The target is a YbhB/YbcL family Raf kinase inhibitor-like protein from Acidithiobacillaceae.

Target sequence: MAEMKVFSTGIDPDDWIARRFTQTGDGRTPPIFWQHLPTDTKSLILLMEHREAEPGRKVQWLIYDLPPAAEGIHEDGPLPDGARLGRNDFGTMAYRPPEAGADHQLQHYDFILIATDLPTLGLAEGANWESVKGRLRKGGQDSDQLGPPPAADPRAREFHPLGHILDHAEFSGHFALDTDKHV

Starting minibinder: QLSPFSQIVVQYMIRELKLFSNAAAEELKEEIAEIKAEGGTNEEMIDRIIEVFEELKRRAKAALQ

In silico complex, binder last:
Amino acid sequence: MAEMKVFSTGIDPDDWIARRFTQTGDGRTPPIFWQHLPTDTKSLILLMEHREAEPGRKVQWLIYDLPPAAEGIHEDGPLPDGARLGRNDFGTMAYRPPEAGADHQLQHYDFILIATDLPTLGLAEGANWESVKGRLRKGGQDSDQLGPPPAADPRAREFHPLGHILDHAEFSGHFALDTDKHV
Amino acid sequence: QLSPFSQIVVQYMIRELKLFSNAAAEELKEEIAEIKAEGGTNEEMIDRIIEVFEELKRRAKAALQ
């Protein structure tokens, strides 16, 4: 029937990110909404990646342990109860707003929502993307193995089973300096 | 009836459309009333509302060209 979906009212798919969410605007976090989660979803992971970053894609916003029942994230508001803010690839526990490219080159940002059957990843706030990925099975459903406790969280005293990626959804937006296409 | 959070999503949609066209925002309100009158689950209604919102936004943005 309907597939898992993620969207934002201020970011049209494959189109402009509203200036209020960008480095040249207010740097507000965008509202994010989801629909049609897999039945067994126990928590969600949201990340925003800068596609053109060097030496490779960089995570600029990371949230995990998102409760499915929240149905979304408010614009510039507090995260839903239970959700945890991760450390982005710039070393901060923050949303790093989309940045303009050199000489008006478009910069693309991928917003990725991942549904998992773990009610919590068992990570303290401020875990990075490597640690978050490390809590999920690799290679799909056929990779049923227990992983070691997350190395980046010294409070992880118990061995925790890995979660499945039940499904994912994404949309992309773009941004460039001095454009009038986004309000 | 829409869930409390879906009602918040609708308010975000209306606010966003007003940035381009007050008429588009009013049209969304009318379409939402019709969708609610037809009934369905919250998910079914919000799916239809999302489609209407995306189309109205696309048209409103194009009209500014």

All structures and effects on binding here were computational predictions, not measurements.

The first step changed the binder's Tyr12 to Trp, Glu16 to His and Lys57 to Arg, and predicted affinity fell far below the starting baseline. Tyr12 had lain against the target's Thr9, Pro31 and Phe33, hydrogen bonding to His74 and the Glu75 backbone. Binder Glu16 and Lys57 had formed salt bridges with target Arg20 and Asp12, respectively. The variant could not be placed reliably, and no single substitution could be blamed.

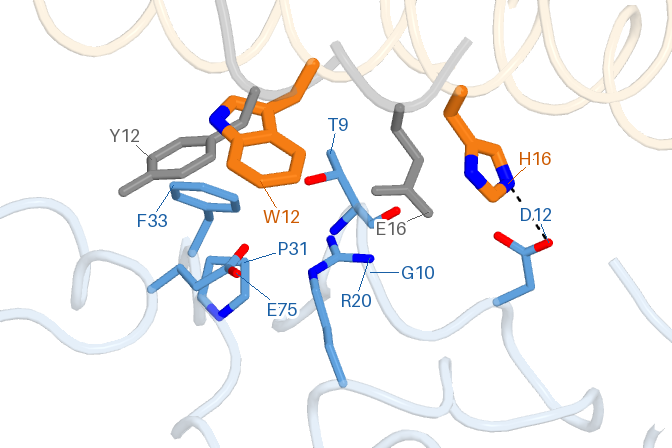
Tyr12 to Trp and Glu16 to His, with old side chains gray, new ones orange, and target residues including Arg20, Phe33 and Glu75 blue. These views use one predicted model apiece and draw its polar contacts as dashes; the description keeps to bonds found in a majority of the models.

Relative to the baseline, Glu16 to Arg with Glu54 to Val was predicted to bind far worse. No dependable binding mode emerged. Glu54, on the third helix, had made no lasting target contact, so I suspect position 16 on the first helix, where a positive charge replaced the partner of the target's positive Arg20.

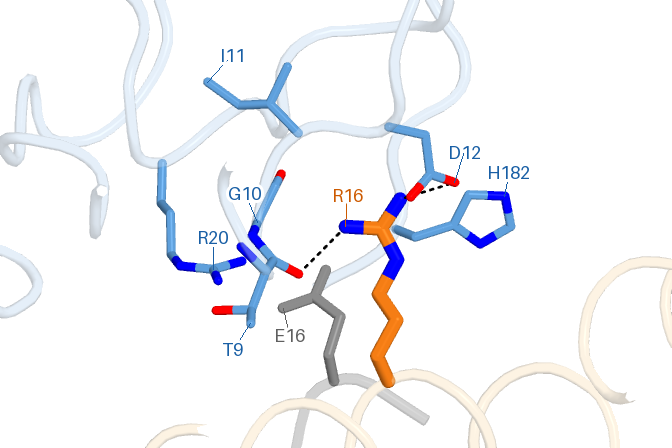
Glu16 to Arg near target Thr9, Asp12 and Arg20.

Changing Phe20 to Leu left the modelled hold on the target neither tighter nor looser. The ring, on the first helix, had rested against target Val183, whereas leucine found no consistent partner. Binder Tyr12 also lost its hydrogen bond to target His74. Neither loss seemed to cost much, and the baseline kept Phe20.

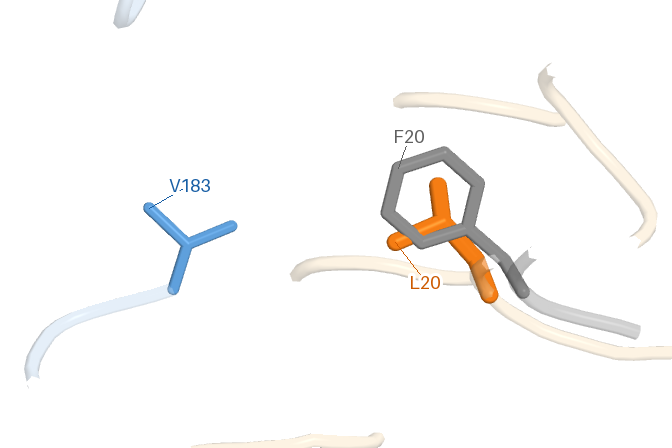
Phe20 to Leu beside target Val183.

Next came Tyr12 to Ala, Glu43 to Lys and Lys57 to Ala, and expected affinity declined steeply. The binder's placement became uncertain. Alanine could supply neither the ring and hydroxyl of Tyr12 nor the charged tip with which Lys57 had reached target Asp12 and the Thr9 backbone. Binder Glu43 had rested on target His36, so any of the three might have contributed.

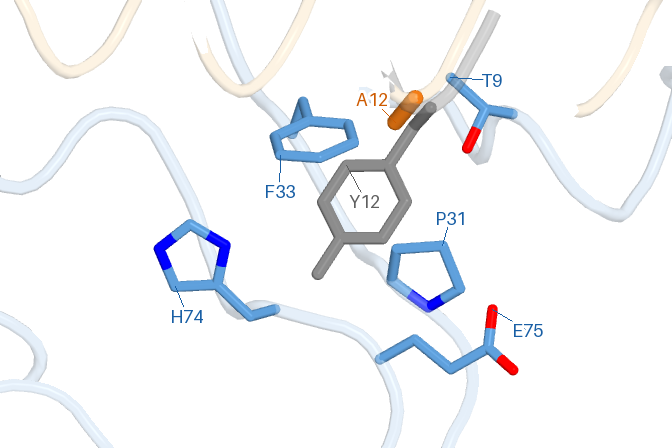
Tyr12 to Ala among target Pro31, Phe33, His74 and Glu75.

With Ser3 to His, Val9 to Asn and Tyr12 to Leu, the design was predicted to bind much worse than the baseline. Ser3, in the binder's opening loop, had hydrogen bonded to target Glu71, and Val9 had sat against target Phe7 and Phe33. The new complex was too uncertain to read, but a polar amide beside those rings and the loss of the tyrosine's hydrogen bonds were both plausible costs.

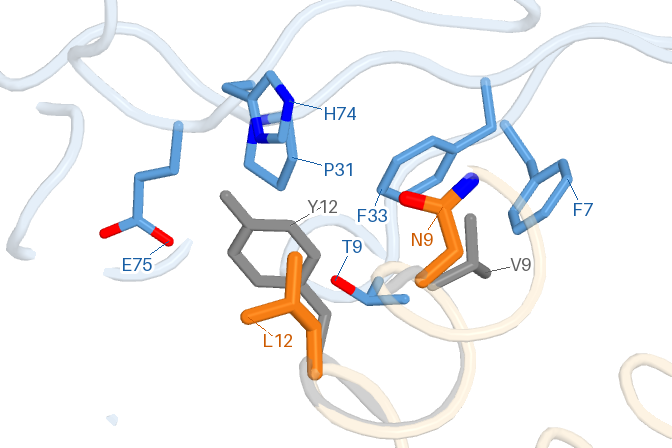
Tyr12 to Leu and Val9 to Asn, overlaid on the earlier design's pose, with target Phe7, Phe33 and His74.

Val9 to Gln plus Lys57 to Ile made the computed grip far looser, again without a trustworthy pose. Both substitutions looked chemically mismatched. Glutamine brought a group that prefers water to a position that had faced two aromatic rings, while isoleucine put hydrocarbon where a charge had paired with target Asp12. Their effects could not be separated.

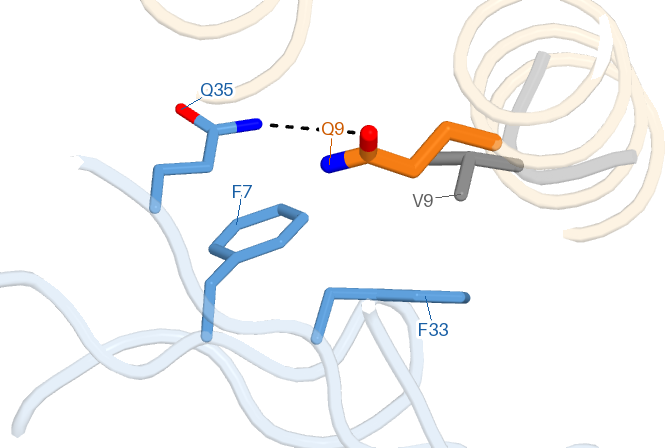
Val9 to Gln with target Phe7, Phe33 and Gln35.

After Phe5 to Val, Val9 to Leu and Tyr12 to Lys, all on the first helix, predicted affinity dropped sharply. Phe5 had covered target Phe33, Glu71, Gly72 and His74, of which valine reached only Glu71. Lys12 kept only the contact with target Phe33, and binder Arg15 lost its salt bridge to target Glu75. Since Leu9 still met both target phenylalanines, removing the binder's two rings seemed the likelier cause.

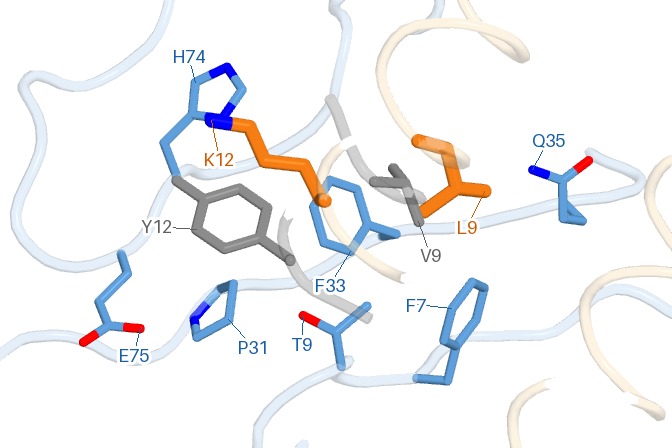
Tyr12 to Lys and Val9 to Leu with target Phe7, Phe33, His74 and Glu75.

Against the baseline, Ser3 to Ala with Glu16 to Gln was expected to bind far worse. Alanine gave up the hydrogen bond to target Glu71. Gln16 still lay on target Thr9, but offered Arg20 a neutral hydrogen bond in place of a salt bridge, and binder Lys57 lost its bond to the Thr9 backbone. That suggested the charge at position 16 mattered, though this step did not isolate it.

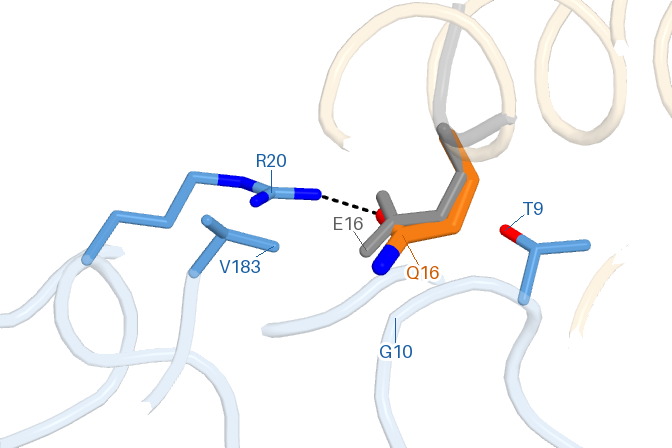
Glu16 to Gln near target Thr9 and Arg20.

The next substitution was Leu19 to Met, and the modelled hold stayed about the same. Leucine had leaned on Val183, the last residue of the target chain, while methionine only grazed it and Arg20. The longer, more flexible side chain apparently found little to use there, and it was not kept.

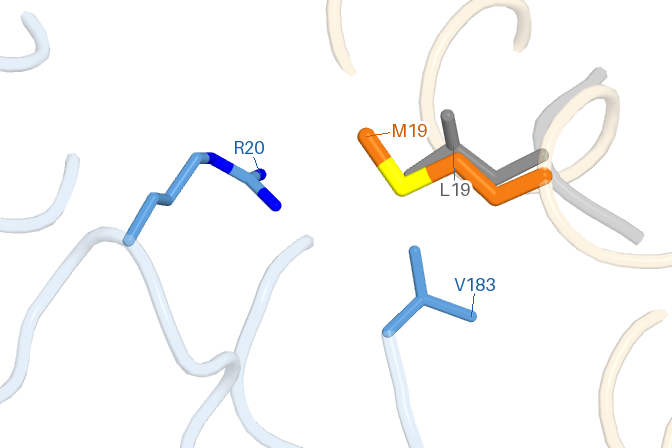
Leu19 to Met with target Arg20 and Val183.

Phe20 to Tyr brought no real departure from the baseline in predicted affinity. The ring remained on target Val183 and the added hydroxyl made no hydrogen bond to the target, which probably explained the lack of gain. Elsewhere, binder Ile46 lost contact with target Gln35. The starting design remained the baseline.

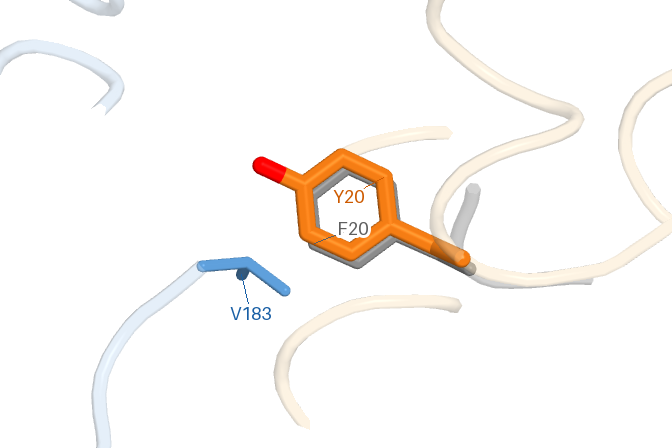
Phe20 to Tyr beside target Val183.

Ile46 to Met, on the third helix, was predicted to bind better than the baseline and was carried forward. Isoleucine had packed against target Gln35, whereas methionine merely brushed it, so the contacts did not explain the gain.

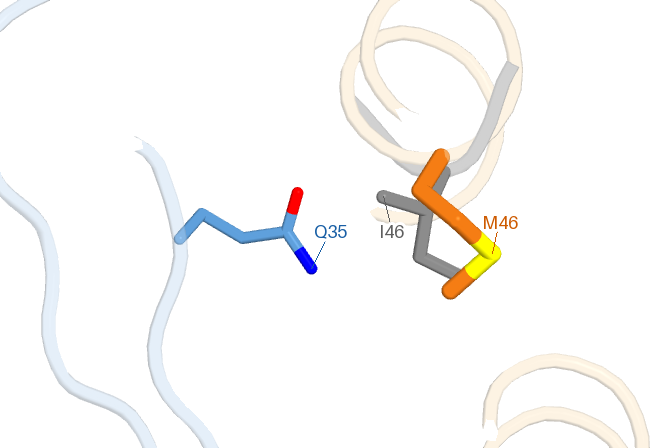
Ile46 to Met beside target Gln35.

On that background, Ile8 to Val neither tightened nor loosened the computed hold. Both side chains sat against target His74, suggesting that isoleucine's extra carbon was dispensable. Binder Phe5 picked up a contact with His74 and Glu43 a hydrogen bond to the target's His36 backbone, with no net benefit, and Ile8 stayed.

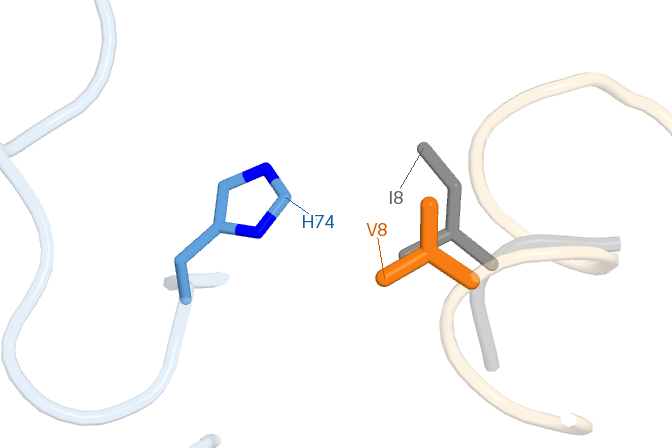
Ile8 to Val beside target His74.

Phe5 to Met, Ile8 to Thr and Glu34 to Lys together improved predicted affinity, and all three entered the baseline. Met5 retained the ring's contacts with target Phe33, Glu71 and Gly72 and added His74, which Thr8 touched as isoleucine had. Position 34, on the binder's second helix, had no stable target contact before or after. Binder Glu43 gained a hydrogen bond to the target's His36 backbone, while Glu16 came near the like charge of target Glu75. The source of the improvement was unclear.

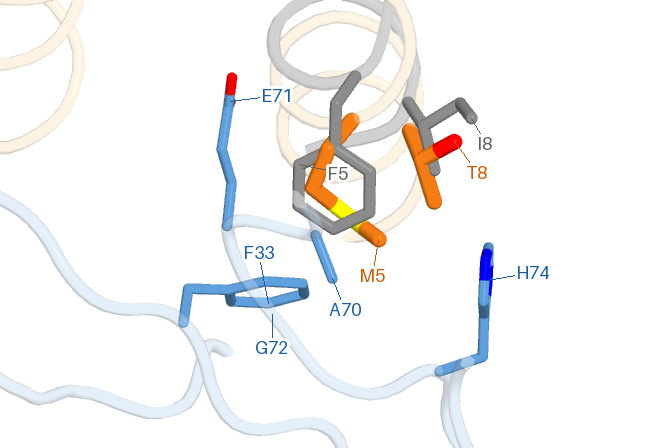
Phe5 to Met and Ile8 to Thr with target Phe33, Glu71, Gly72 and His74.

Reverting Met5 to Phe gave a design expected to bind about as well as the new baseline. The ring reached the same target residues plus Ile73, and binder Ser6 hydrogen bonded to target Glu71, but Val9 slipped off target Phe7 and Glu43 lost a hydrogen bond to target His36. Methionine alone therefore seemed unlikely to account for the previous gain, although it stayed in the baseline.

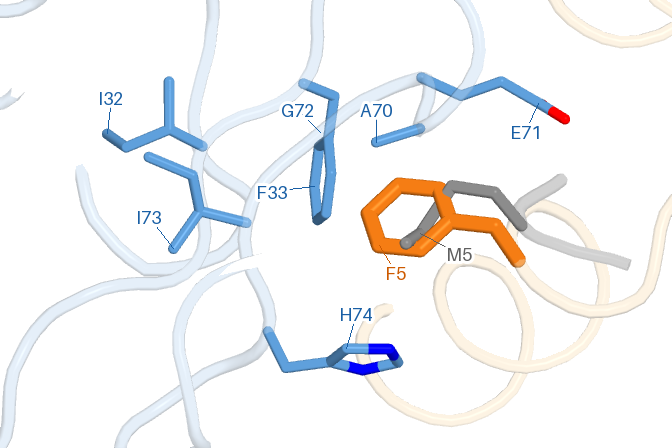
Met5 to Phe among target Phe33, Glu71, Ile73 and His74.

With Val9 to Phe and Leu19 to Val, the predicted grip was essentially unchanged, and neither was kept. Phe9 extended beyond target Phe7 and Phe33 to Thr9, Pro31 and Ile32, while binder Tyr12 lost its contact with Phe33. Val19 no longer reached target Val183. Position 9 evidently had room for a large nonpolar group, but its extra contacts may have been offset by those losses.

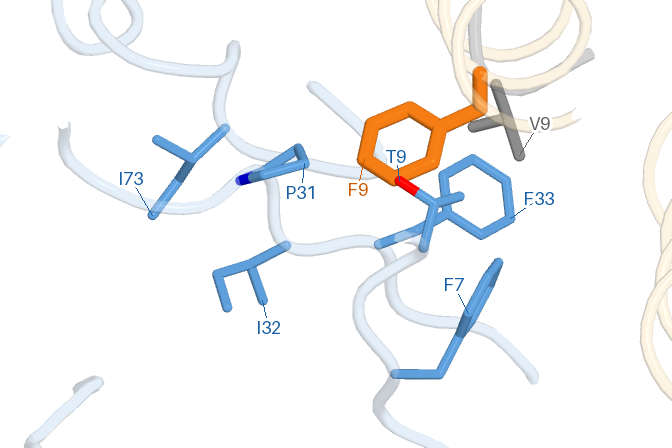
Val9 to Phe among target Phe7, Thr9, Pro31, Ile32 and Phe33.

For Thr8 to Phe, Phe20 to Asn and Glu43 to Asn, computed affinity declined from the baseline. Phe8 still lay on target His74, and Asn20 lost touch with target Val183. Asn43 stayed against target His36 but lacked glutamate's hydrogen bonds to its side chain and backbone. Those bonds were one possible cost, but the bulk at position 8 or the polarity at position 20 could also have been responsible.

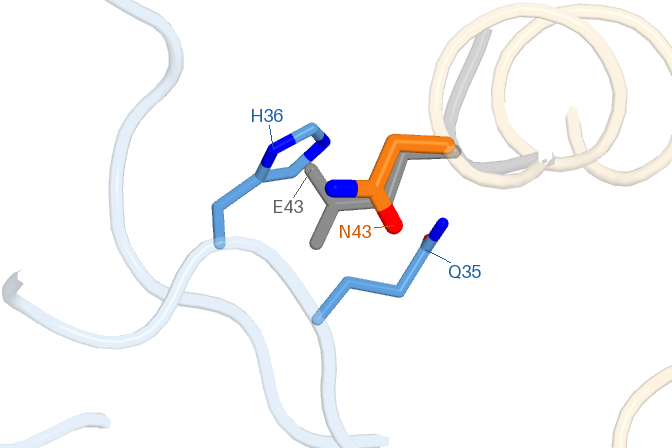
Glu43 to Asn with target Gln35 and His36.

Relative to the baseline, Met5 to Leu with Val9 to Ala was predicted to bind better, and both were adopted. Leu5 kept target Phe33 and Glu71 and exchanged Gly72 and His74 for Trp34. Ala9, although smaller, still touched target Phe7 and Phe33. Nearby, binder Pro4 met target Glu71 as Ser3 lost its hydrogen bond there, Thr8 moved from target His74 to Phe33, and Tyr12 added packing against His74. My reading is that the pair let the first helix settle differently on the aromatic patch, though neither could be credited alone.

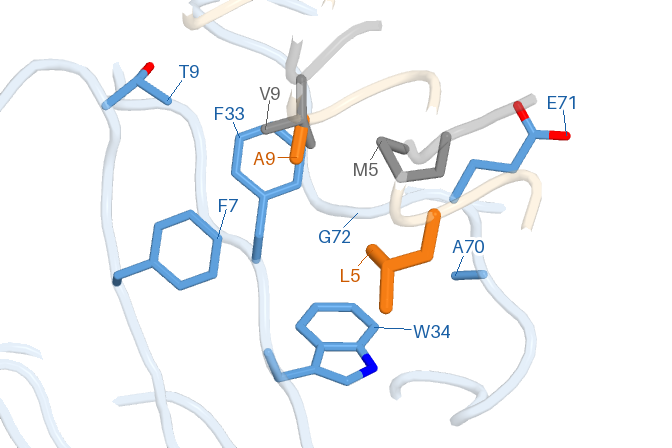
Met5 to Leu and Val9 to Ala with target Phe7, Phe33, Trp34 and Glu71.

Changing Glu43 to Pro and Asp47 to Gly left the modelled hold about where it was. Glu43 had hydrogen bonded to target His36, and Asp47 had bonded to target Gln35 and His36 and formed a salt bridge with Lys5. Their replacements only skimmed that surface, while binder Thr8 gained a hydrogen bond to target Glu71. These polar contacts of the third helix thus seemed dispensable, which also weakened the case against the earlier Asn43. The baseline was retained.

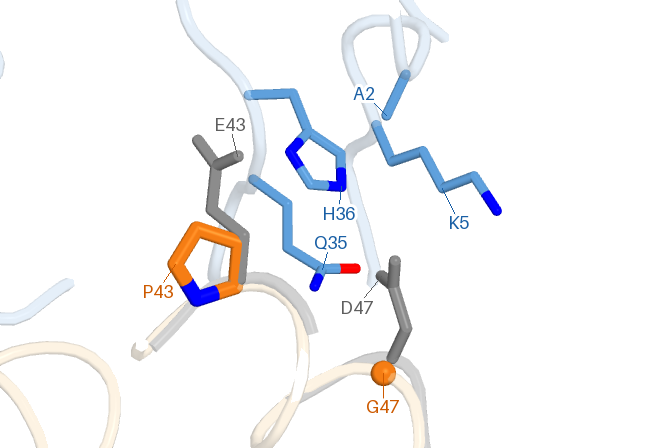
Asp47 to Gly and Glu43 to Pro with target Lys5, Gln35 and His36.

The best design overall carried Phe5 to Leu, Ile8 to Thr, Val9 to Ala, Glu34 to Lys and Ile46 to Met. It was predicted to bind far better than the start, with a confidently modelled interface.

Final minibinder: QLSPLSQTAVQYMIRELKLFSNAAAEELKEEIAKIKAEGGTNEEMMDRIIEVFEELKRRAKAALQ

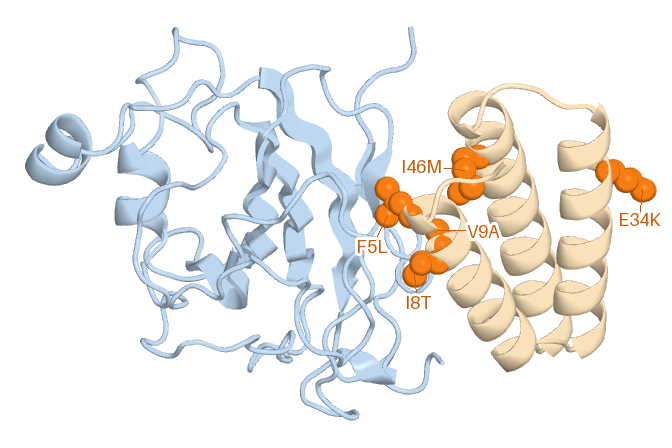
The final complex, with the target pale blue, the binder pale orange and side chains that differ from the start as orange spheres.

The predictions favored a binder whose first helix laid nonpolar side chains on the target's Phe7 and Phe33. Leucine at position 5 with alanine at position 9 was the best pairing, though Met or Phe at 5 and Val or Phe at 9 were also accommodated. Polar amides at 9 appeared only in designs that fared far worse. So did every replacement of Tyr12, whose ring and hydrogen bonds spanned target Pro31, Phe33, His74 and Glu75, and every replacement of Glu16 or Lys57, the partners of target Arg20 and Asp12. Those substitutions always came with others, but the pattern favored keeping the tyrosine, an acid at 16 and the lysine at 57, and avoiding polar groups at 9.

The predictions also favored methionine at binder position 46, for no reason visible in the contacts, and accepted Ile, Val or Thr at position 8. They were forgiving of modest changes at 19 and 20, beside target Val183, and of losing the acids at 43 and 47, beside target His36. Extra contacts alone did not reliably raise predicted affinity.